# Design review: a nanobody against an archaeal aspartate kinase

Target, archaeal aspartate kinase: MEAPKVKSSAAELTRRYIDRHPSIRDCISKDLINYSSLSRLIMKELGIKNEEAVLAASRRYAMKLAKTDAEGAIIDLFEQSRLELRTRICIVVAKNEWIVLKNLDDVVKKFLAEKSTMQVLQSTNAITVISEDKHLPDITKAIGGDHIITVKENLAEITVKSPPDIEETPGAFTYLMTMLSEQDINLVEAVSCYTDTIFIVSREDMMPAFDILSKVIEGRIIPNDSH

Starting nanobody, numbered sequentially along the chain: QVQLVETGGGLVQPGGSLRLSCTASGFTFSVYFMNWVRQAPGKGLEWLSGISPTSGYTYYADSVKGRFTISRDNAKNTLYLQMNSLQPDDTAVYFCARSLNLGSPDEMDYWGQGTQVTVSS

Computed backbone of the complex, before any changes:
């Protein structure tokens, strides 16, 4: 008698498939799925023959998702949030070089002493400085033209100021970005800093972006269409 | 090699108009402030106008405000000066220059060779 071969079950394969496809999970949460059709798709993609096992696993996934769905918590969070809009914002992107950070030191000290807004973001590829347009000459002079990759000016900053619950609310940042991207709003920069979510957009996109975000804050866009 | 080349100078009658161009090469044009400066015969350098890296802000000396318009086309690496209502006092060599700060010849590290503008009847 041969020992049975150990395989991933149809249920495990189904769960992993849905885990890897956020668009399917989103449709499940919105009650837009024909589960027979989804099951046949998964069977075809994964070479699984047991339709009843895939169907049962898909339905169990949907039930589990409903119990752990945090989208309602996201909407409640943003109803307790508020928006701030600032204009005349610049961005300077520089090469990620030690000399750039060194040269910015005096500018950082000056802006802190004046209580001026400045954000310095460092990644492996670049240093990004976000500030007011009036400070652009100080920033570009400090960095030096040979170290600057791009400059953008006359931008708008929209800040979503949220209660502390945002730090424990998974997907809050992604929810806002999705709302903006679905309306073709290009984000020049996006930063999450403590309880503030900061979006930098072009001047052309300022009012459309503010309108979208204000509807989320007022609770008019509801993810569950239960009525 | 950084290069700035001015064109569009010439002779014009009082009250006339002229458009200067400055073509840039050898550096990332769109990250610099650009400036127009002139030098009248026997006089020092006079800063006229500046423009921010992406045209968000324009700046003018009082002597030319309302008559001159600075602009830039970053896709063509070109700076422009539209000069209207020209007078004999506008006769000078006109230079373009780049900077990382505003408005002072001391902040300008590379200059074009200049183009002559002559306003006379």
């Amino acid at each position: 008698m041969e020992a049975p071969k150990v395989k991933s079950s149809a249920a495990e394969l189904t769960r992993r498939y849905i885990d890897r496809h956020p668009s399917i999970r989103d449709c499940i949460s919105k009650d837009l799925i024909n589960y027979s059709s989804l099951s046949r798709l998964i069977m075809k993609e994964l070479g699984i023959k047991n339709e009843e096992a895939v169907l049962a696993a898909s339905r169990r996934y949907a039930m589990k998702l409903a119990k752990t769905d945090a989208e309602g918590a996201i909407i409640d969070l943003f109803e307790q949030s508020r928006l701030e809009l600032r204009t005349r914002i610049c961005i300077v992107v520089a090469k990620n070089e030690w000399i750039v950070l060194k040269n910015l030191d005096d500018v950082v000290k000056k802006f802190l002493a004046e209580k001026s807004t400045m954000q310095v973001l460092q990644s492996t590829n670049a240093i990004t400085v976000i500030s007011e347009d009036k400070h652009l000459p100080d920033i570009t002079k400090a960095i030096g033209g040979d170290h600057i990759i791009t400059v953008k000016e006359n931008l708008a900053e929209i800040t979503v100021k949220s209660p502390p619950d945002i730090e424990e609310t998974p997907g809050a940042f992604t929810y806002l970005m999705t709302m903006l991207s679905e309306q073709d709003i290009n984000l020049v920069e996006a930063v999450s800093c403590y309880t503030d979510t900061i979006f930098i957009v072009s001047r052309e996109d300022m009012m459309p972006a503010f309108d979208i975000l204000s509807k989320v804050i007022e609770g008019r866009i509801i993810p569950n269409d239960s009525h | 090699q950084v290069q700035l080349v001015e064109t569009g100078g010439g002779l014009v009658q009082p009250g006339g108009s002229l458009r200067l161009s400055c073509t840039a090469s050898g550096f990332t044009f769109s990250v610099y402030f650009m400036n127009w400066v002139r030098q009248a015969p026997g006089k020092g350098l006079e800063w006229l106008s500046g423009i921010s890296p992406t045209s968000g802000y324009t700046y003018y000396a009082d002597s030319v405000k309302g008559r001159f318009t600075i602009s830039r086309d970053n896709a063509k690496n070109t700076l422009y000066l539209q000069m209207n209502s020209l007078q004999p006092d506008d006769t000078a060599v006109y230079f373009c220059a780049r900077s990382l700060n505003l408005g002072s010849p001391d902040e300008m590290d590379y200059w074009g060779q200049g183009t002559q503008v002559t306003v006379s009847s």

All structures and outcomes here came from computed predictions, not measurements.

## 1. F33Y

The edit F33Y had no expected effect on affinity, so the starting design remained the template, the best design so far. In the binder's CDR1, F33 had packed against L136 and P137 on a target helix, whereas Y33 met only P137. The added hydroxyl appeared tolerable but brought no benefit.

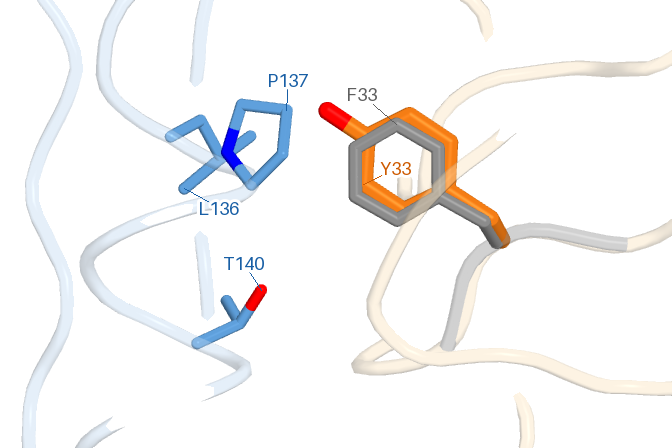
F33Y, with the old side chain in gray, the new one in orange and target residues L136, P137 and T140 in blue. In every panel, a dashed line is a polar contact in that particular model; the text follows the consensus of the predictions, so the two can differ.

## 2. T28V

The predicted complex with T28V was about as tight as with the template, which stayed unchanged. Binder T28 had no consistent partner, and V28 only grazed target I149. Replacing a hydroxyl with a methyl probably buried too little nonpolar surface to matter.

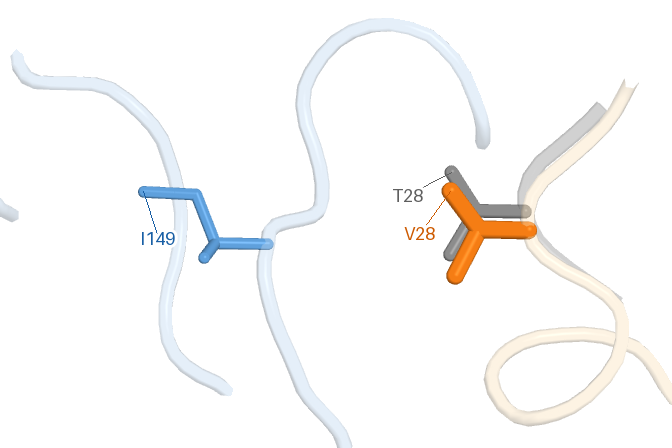
T28V beside target residue I149.

## 3. P53I

The P53I candidate was predicted to bind far less tightly than the template and was dropped. In the binder's CDR2, P53 had rested against the hydrophobic target residues L136 and V151. The candidate could not be placed reliably, leaving no new contacts to interpret. Since isoleucine is also nonpolar, proline's compact ring or backbone restraint may have been what mattered.

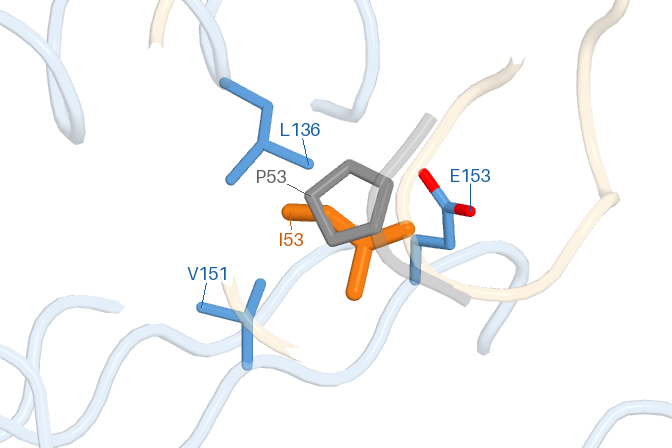
P53I with target residues L136, V151 and E153.

## 4. Y32W

For Y32W, the prediction was essentially no change in binding, and the template kept its tyrosine. Both rings lay against target G145. A glycine leaves backbone exposed for a flat ring to cover, and the larger indole apparently found nothing more to use.

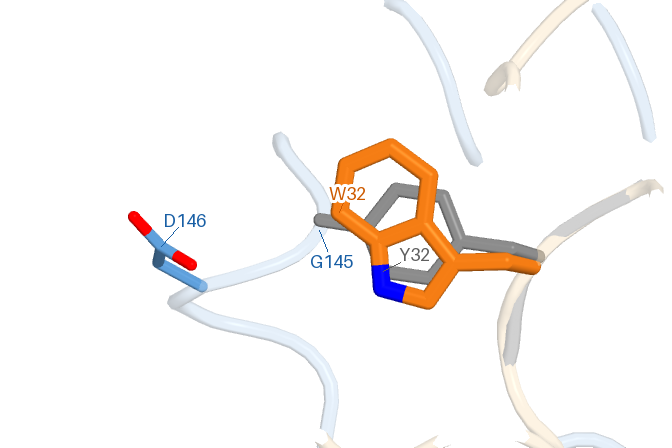
Y32W near target residues G145 and D146.

## 5. P53V

The sequence containing P53V was modelled as binding far more loosely than the template and was set aside. Proline's fit against target L136 and V151 gave way to an uncertain binding arrangement. With valine faring like isoleucine, size alone seemed a weaker explanation than loss of the ring or branching close to the backbone.

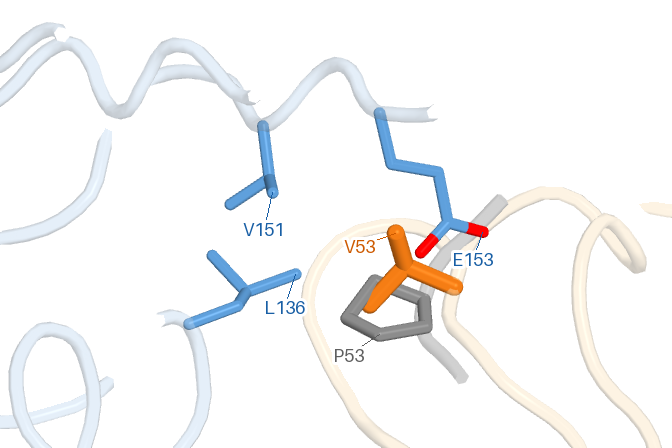
P53V with target residues L136, V151 and E153.

## 6. L100I

The computed interface for L100I was far worse than the template's, so leucine stayed. In the binder's CDR3, L100 had made a backbone hydrogen bond to target T140 and nestled against T140, K141, G144 and G145, around the end of the helix. No dependable placement emerged for the candidate. Isoleucine branches one carbon nearer the backbone, which may have crowded this close approach.

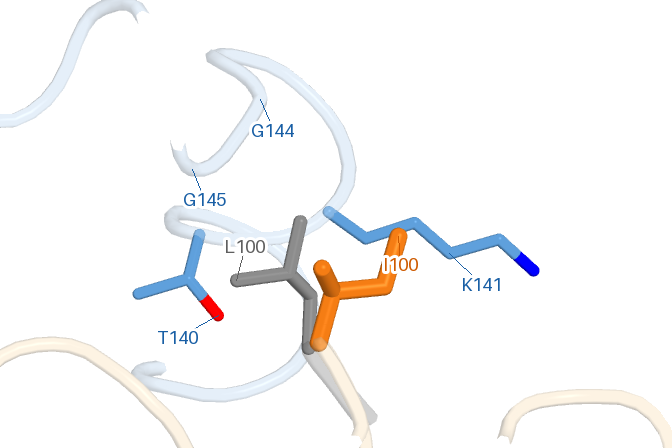
L100I among target residues T140, K141, G144 and G145.

## 7. T54Y and Y57R

The predicted effect of T54Y with Y57R on affinity was strongly detrimental, and neither edit entered the template. Binder T54 had hydrogen-bonded and packed with target E153, as had binder Y57 with target D133. Arginine might seem suited to this acidic patch, but the candidate had no trustworthy pose. Crowding at binder position 54 or loss of the ring at 57 could have been responsible.

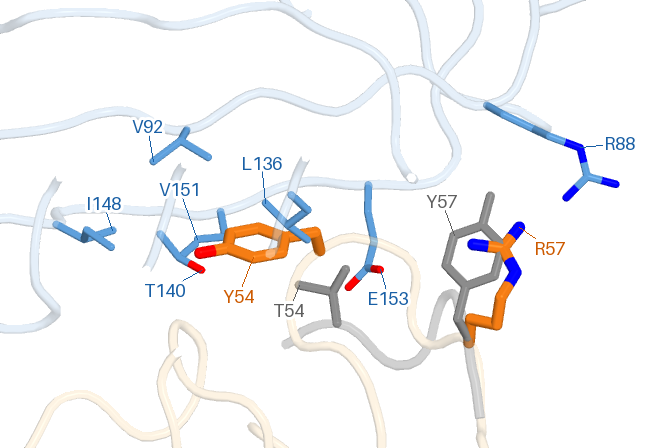
T54Y and Y57R laid onto the template's pose, with target residues including R88, L136, V151 and E153.

## 8. G56S

The complex bearing G56S was predicted to be tighter than the template's, and this candidate became the template. Binder G56 had only brushed target E153, while S56 packed against it. A small polar side chain plausibly filled spare room while remaining compatible with the carboxylate.

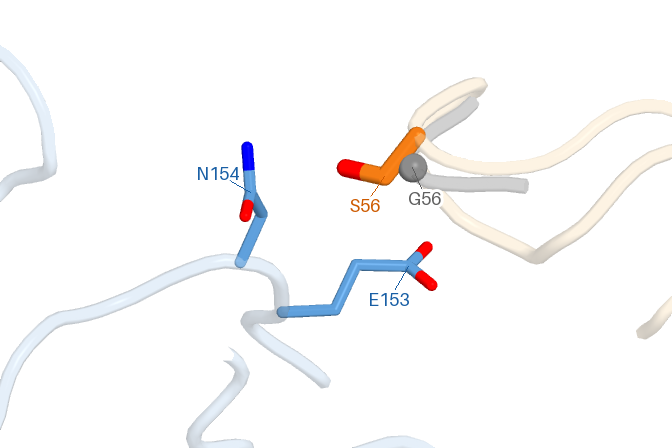
G56S beside target residues E153 and N154.

## 9. T28S and Y57Q

The candidate with T28S and Y57Q was expected to bind less tightly than the template and was not kept. Binder position 28 lost a faint contact with target I149. Binder Q57 hydrogen-bonded to the backbone of target D133 but lacked tyrosine's packing. Elsewhere, binder L102 gained contact with target P137, and binder T54 stopped packing against target E153. Losing the aromatic ring was a plausible cause, although neither edit was tested alone.

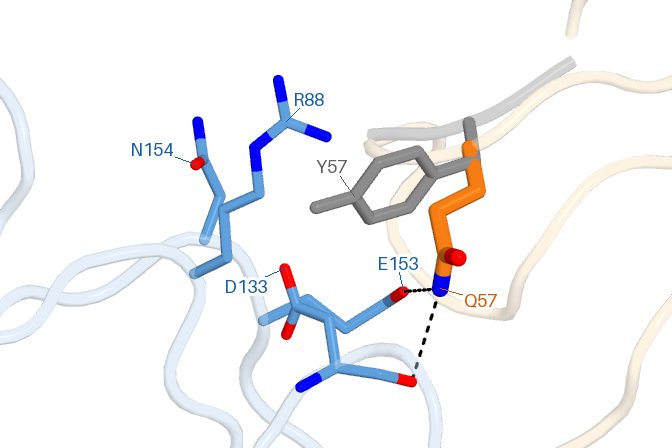
Y57Q with target residues R88, D133, E153 and N154.

## 10. L100N

For L100N, the prediction was enhanced binding, and the edit joined G56S in the template. Binder N100 kept the backbone hydrogen bond to target T140 and the packing against G144. It traded leucine's other packing for a backbone-to-backbone hydrogen bond with target K141 and a hydrogen bond to the backbone of G145. Asparagine branches at the same carbon as leucine, so it probably preserved the fit while satisfying exposed backbone groups at the helix end.

Binder V31 and L102 also gained packing against target G145 and P137, respectively, and binder Y32 hydrogen-bonded to the backbone of target D146. Binder T54 lost its packing against target E153.

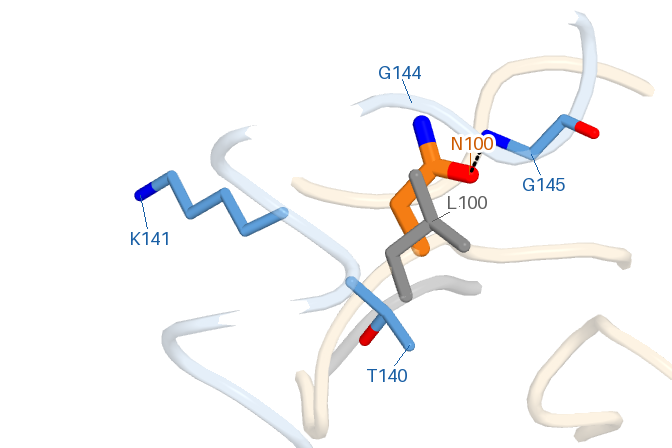
L100N among target residues T140, K141, G144 and G145.

## 11. L102P

The sequence containing L102P bound more loosely than the template in the prediction and was discarded. Binder L102 had leaned on target P137, whereas P102 made no lasting contact. Binder N100 also lost its backbone-to-backbone bond with target K141, suggesting that proline had altered the loop's shape.

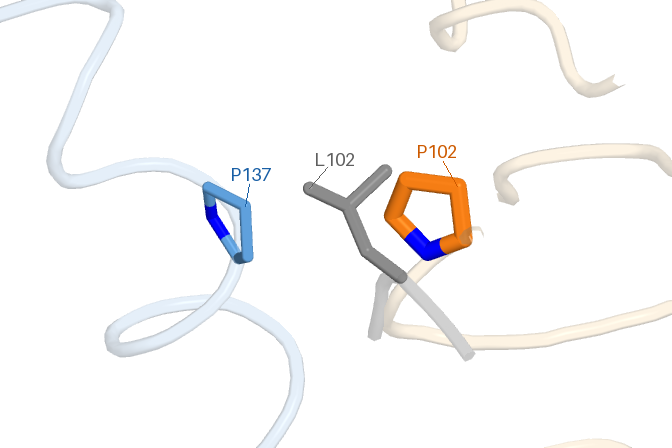
L102P beside target residue P137.

## 12. N100G and E107D

The modelled interface for N100G with E107D was far worse than the template's, and both edits were left behind. Binder G100 merely skimmed target P137 and T140, with none of asparagine's hydrogen bonds. Binder N101 came away from target P137 and K141, and binder L102 from P137. Binder D107 retained the salt bridge to target K141, so glycine seemed the likelier cause, perhaps through a more flexible CDR3, though the pairing left that unproven.

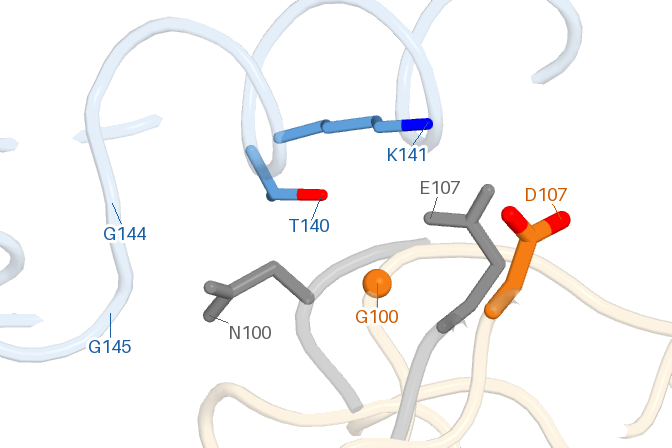
N100G and E107D with target residues T140, K141, G144 and G145.

## 13. S30W and F33V

The expected effect of S30W with F33V on affinity was severely detrimental, and the template stood. Binder S30 had lain just within reach of target V151, while binder F33 had covered target L136 and P137. The candidate's placement was too uncertain for contacts to explain the loss. Tryptophan may have been too bulky, valine too small, or both.

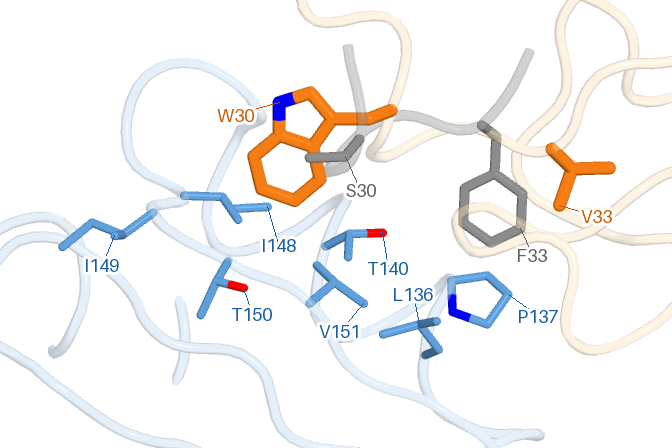
S30W and F33V with target residues including L136, P137 and V151.

## 14. T28L and T54A

The complex bearing T28L and T54A was computed to be tighter than the template's, and both edits were carried forward. Binder L28 packed against target I149, which threonine had scarcely reached. Binder A54 lost threonine's side-chain hydrogen bond to target E153 but kept the backbone one and packed against that residue. Binder S56 gained backbone and side-chain hydrogen bonds to the same glutamate. Longer hydrophobic reach, a better arrangement around E153, or both could have explained the gain.

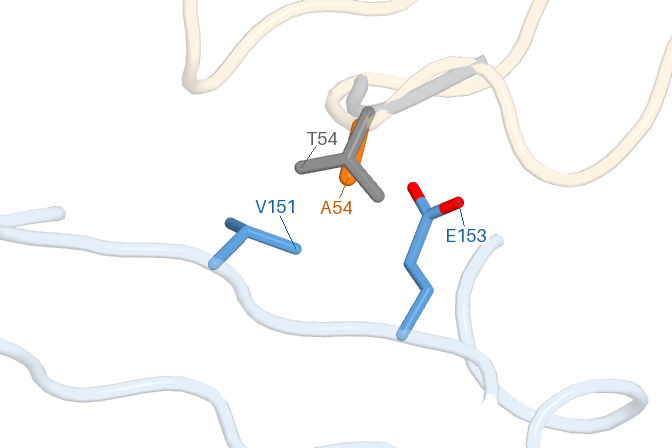
T54A beside target residues V151 and E153.

## The final design and what the target favored

The best design carried T28L, T54A, G56S and L100N: QVQLVETGGGLVQPGGSLRLSCTASGFLFSVYFMNWVRQAPGKGLEWLSGISPASSYTYYADSVKGRFTISRDNAKNTLYLQMNSLQPDDTAVYFCARSNNLGSPDEMDYWGQGTQVTVSS

It was predicted to bind far better than the starting nanobody, with a confidently modelled interface.

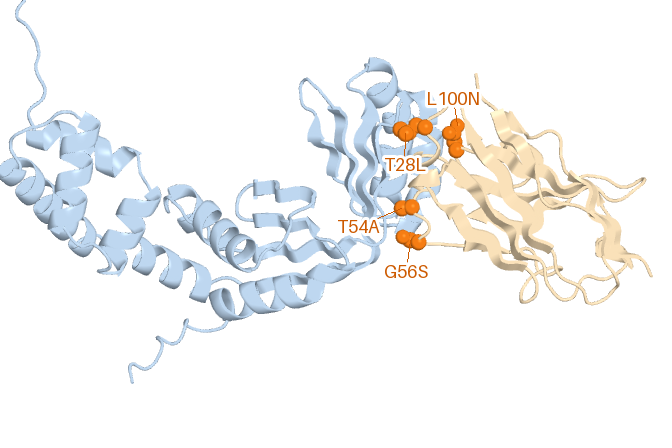
The whole final complex, with the target in pale blue, the binder in pale orange and side chains that differ from the start as orange spheres.

Along the target helix, the predictions favored asparagine at binder position 100, hydrogen-bonding with target T140, K141 and G145. Binder N101 and L102 supplied packing against target P137, and an acidic residue at binder position 107 paired with target K141. Aromatic rings suited binder positions 32 and 33, with no gain from the larger ones tried.

Along the target strands, the predictions favored binder P53 against target V151 and small residues at binder positions 54 and 56, which joined S52 around target E153. Binder Y57 engaged target D133, and binder L28 reached target I149, although L28 and A54 were supported only as a pair.

The clearest edits to avoid were isoleucine or valine at binder position 53, isoleucine at 100 and proline at 102. The predictions also disfavored T54Y with Y57R, T28S with Y57Q, N100G with E107D, and S30W with F33V, without isolating either member of any pair.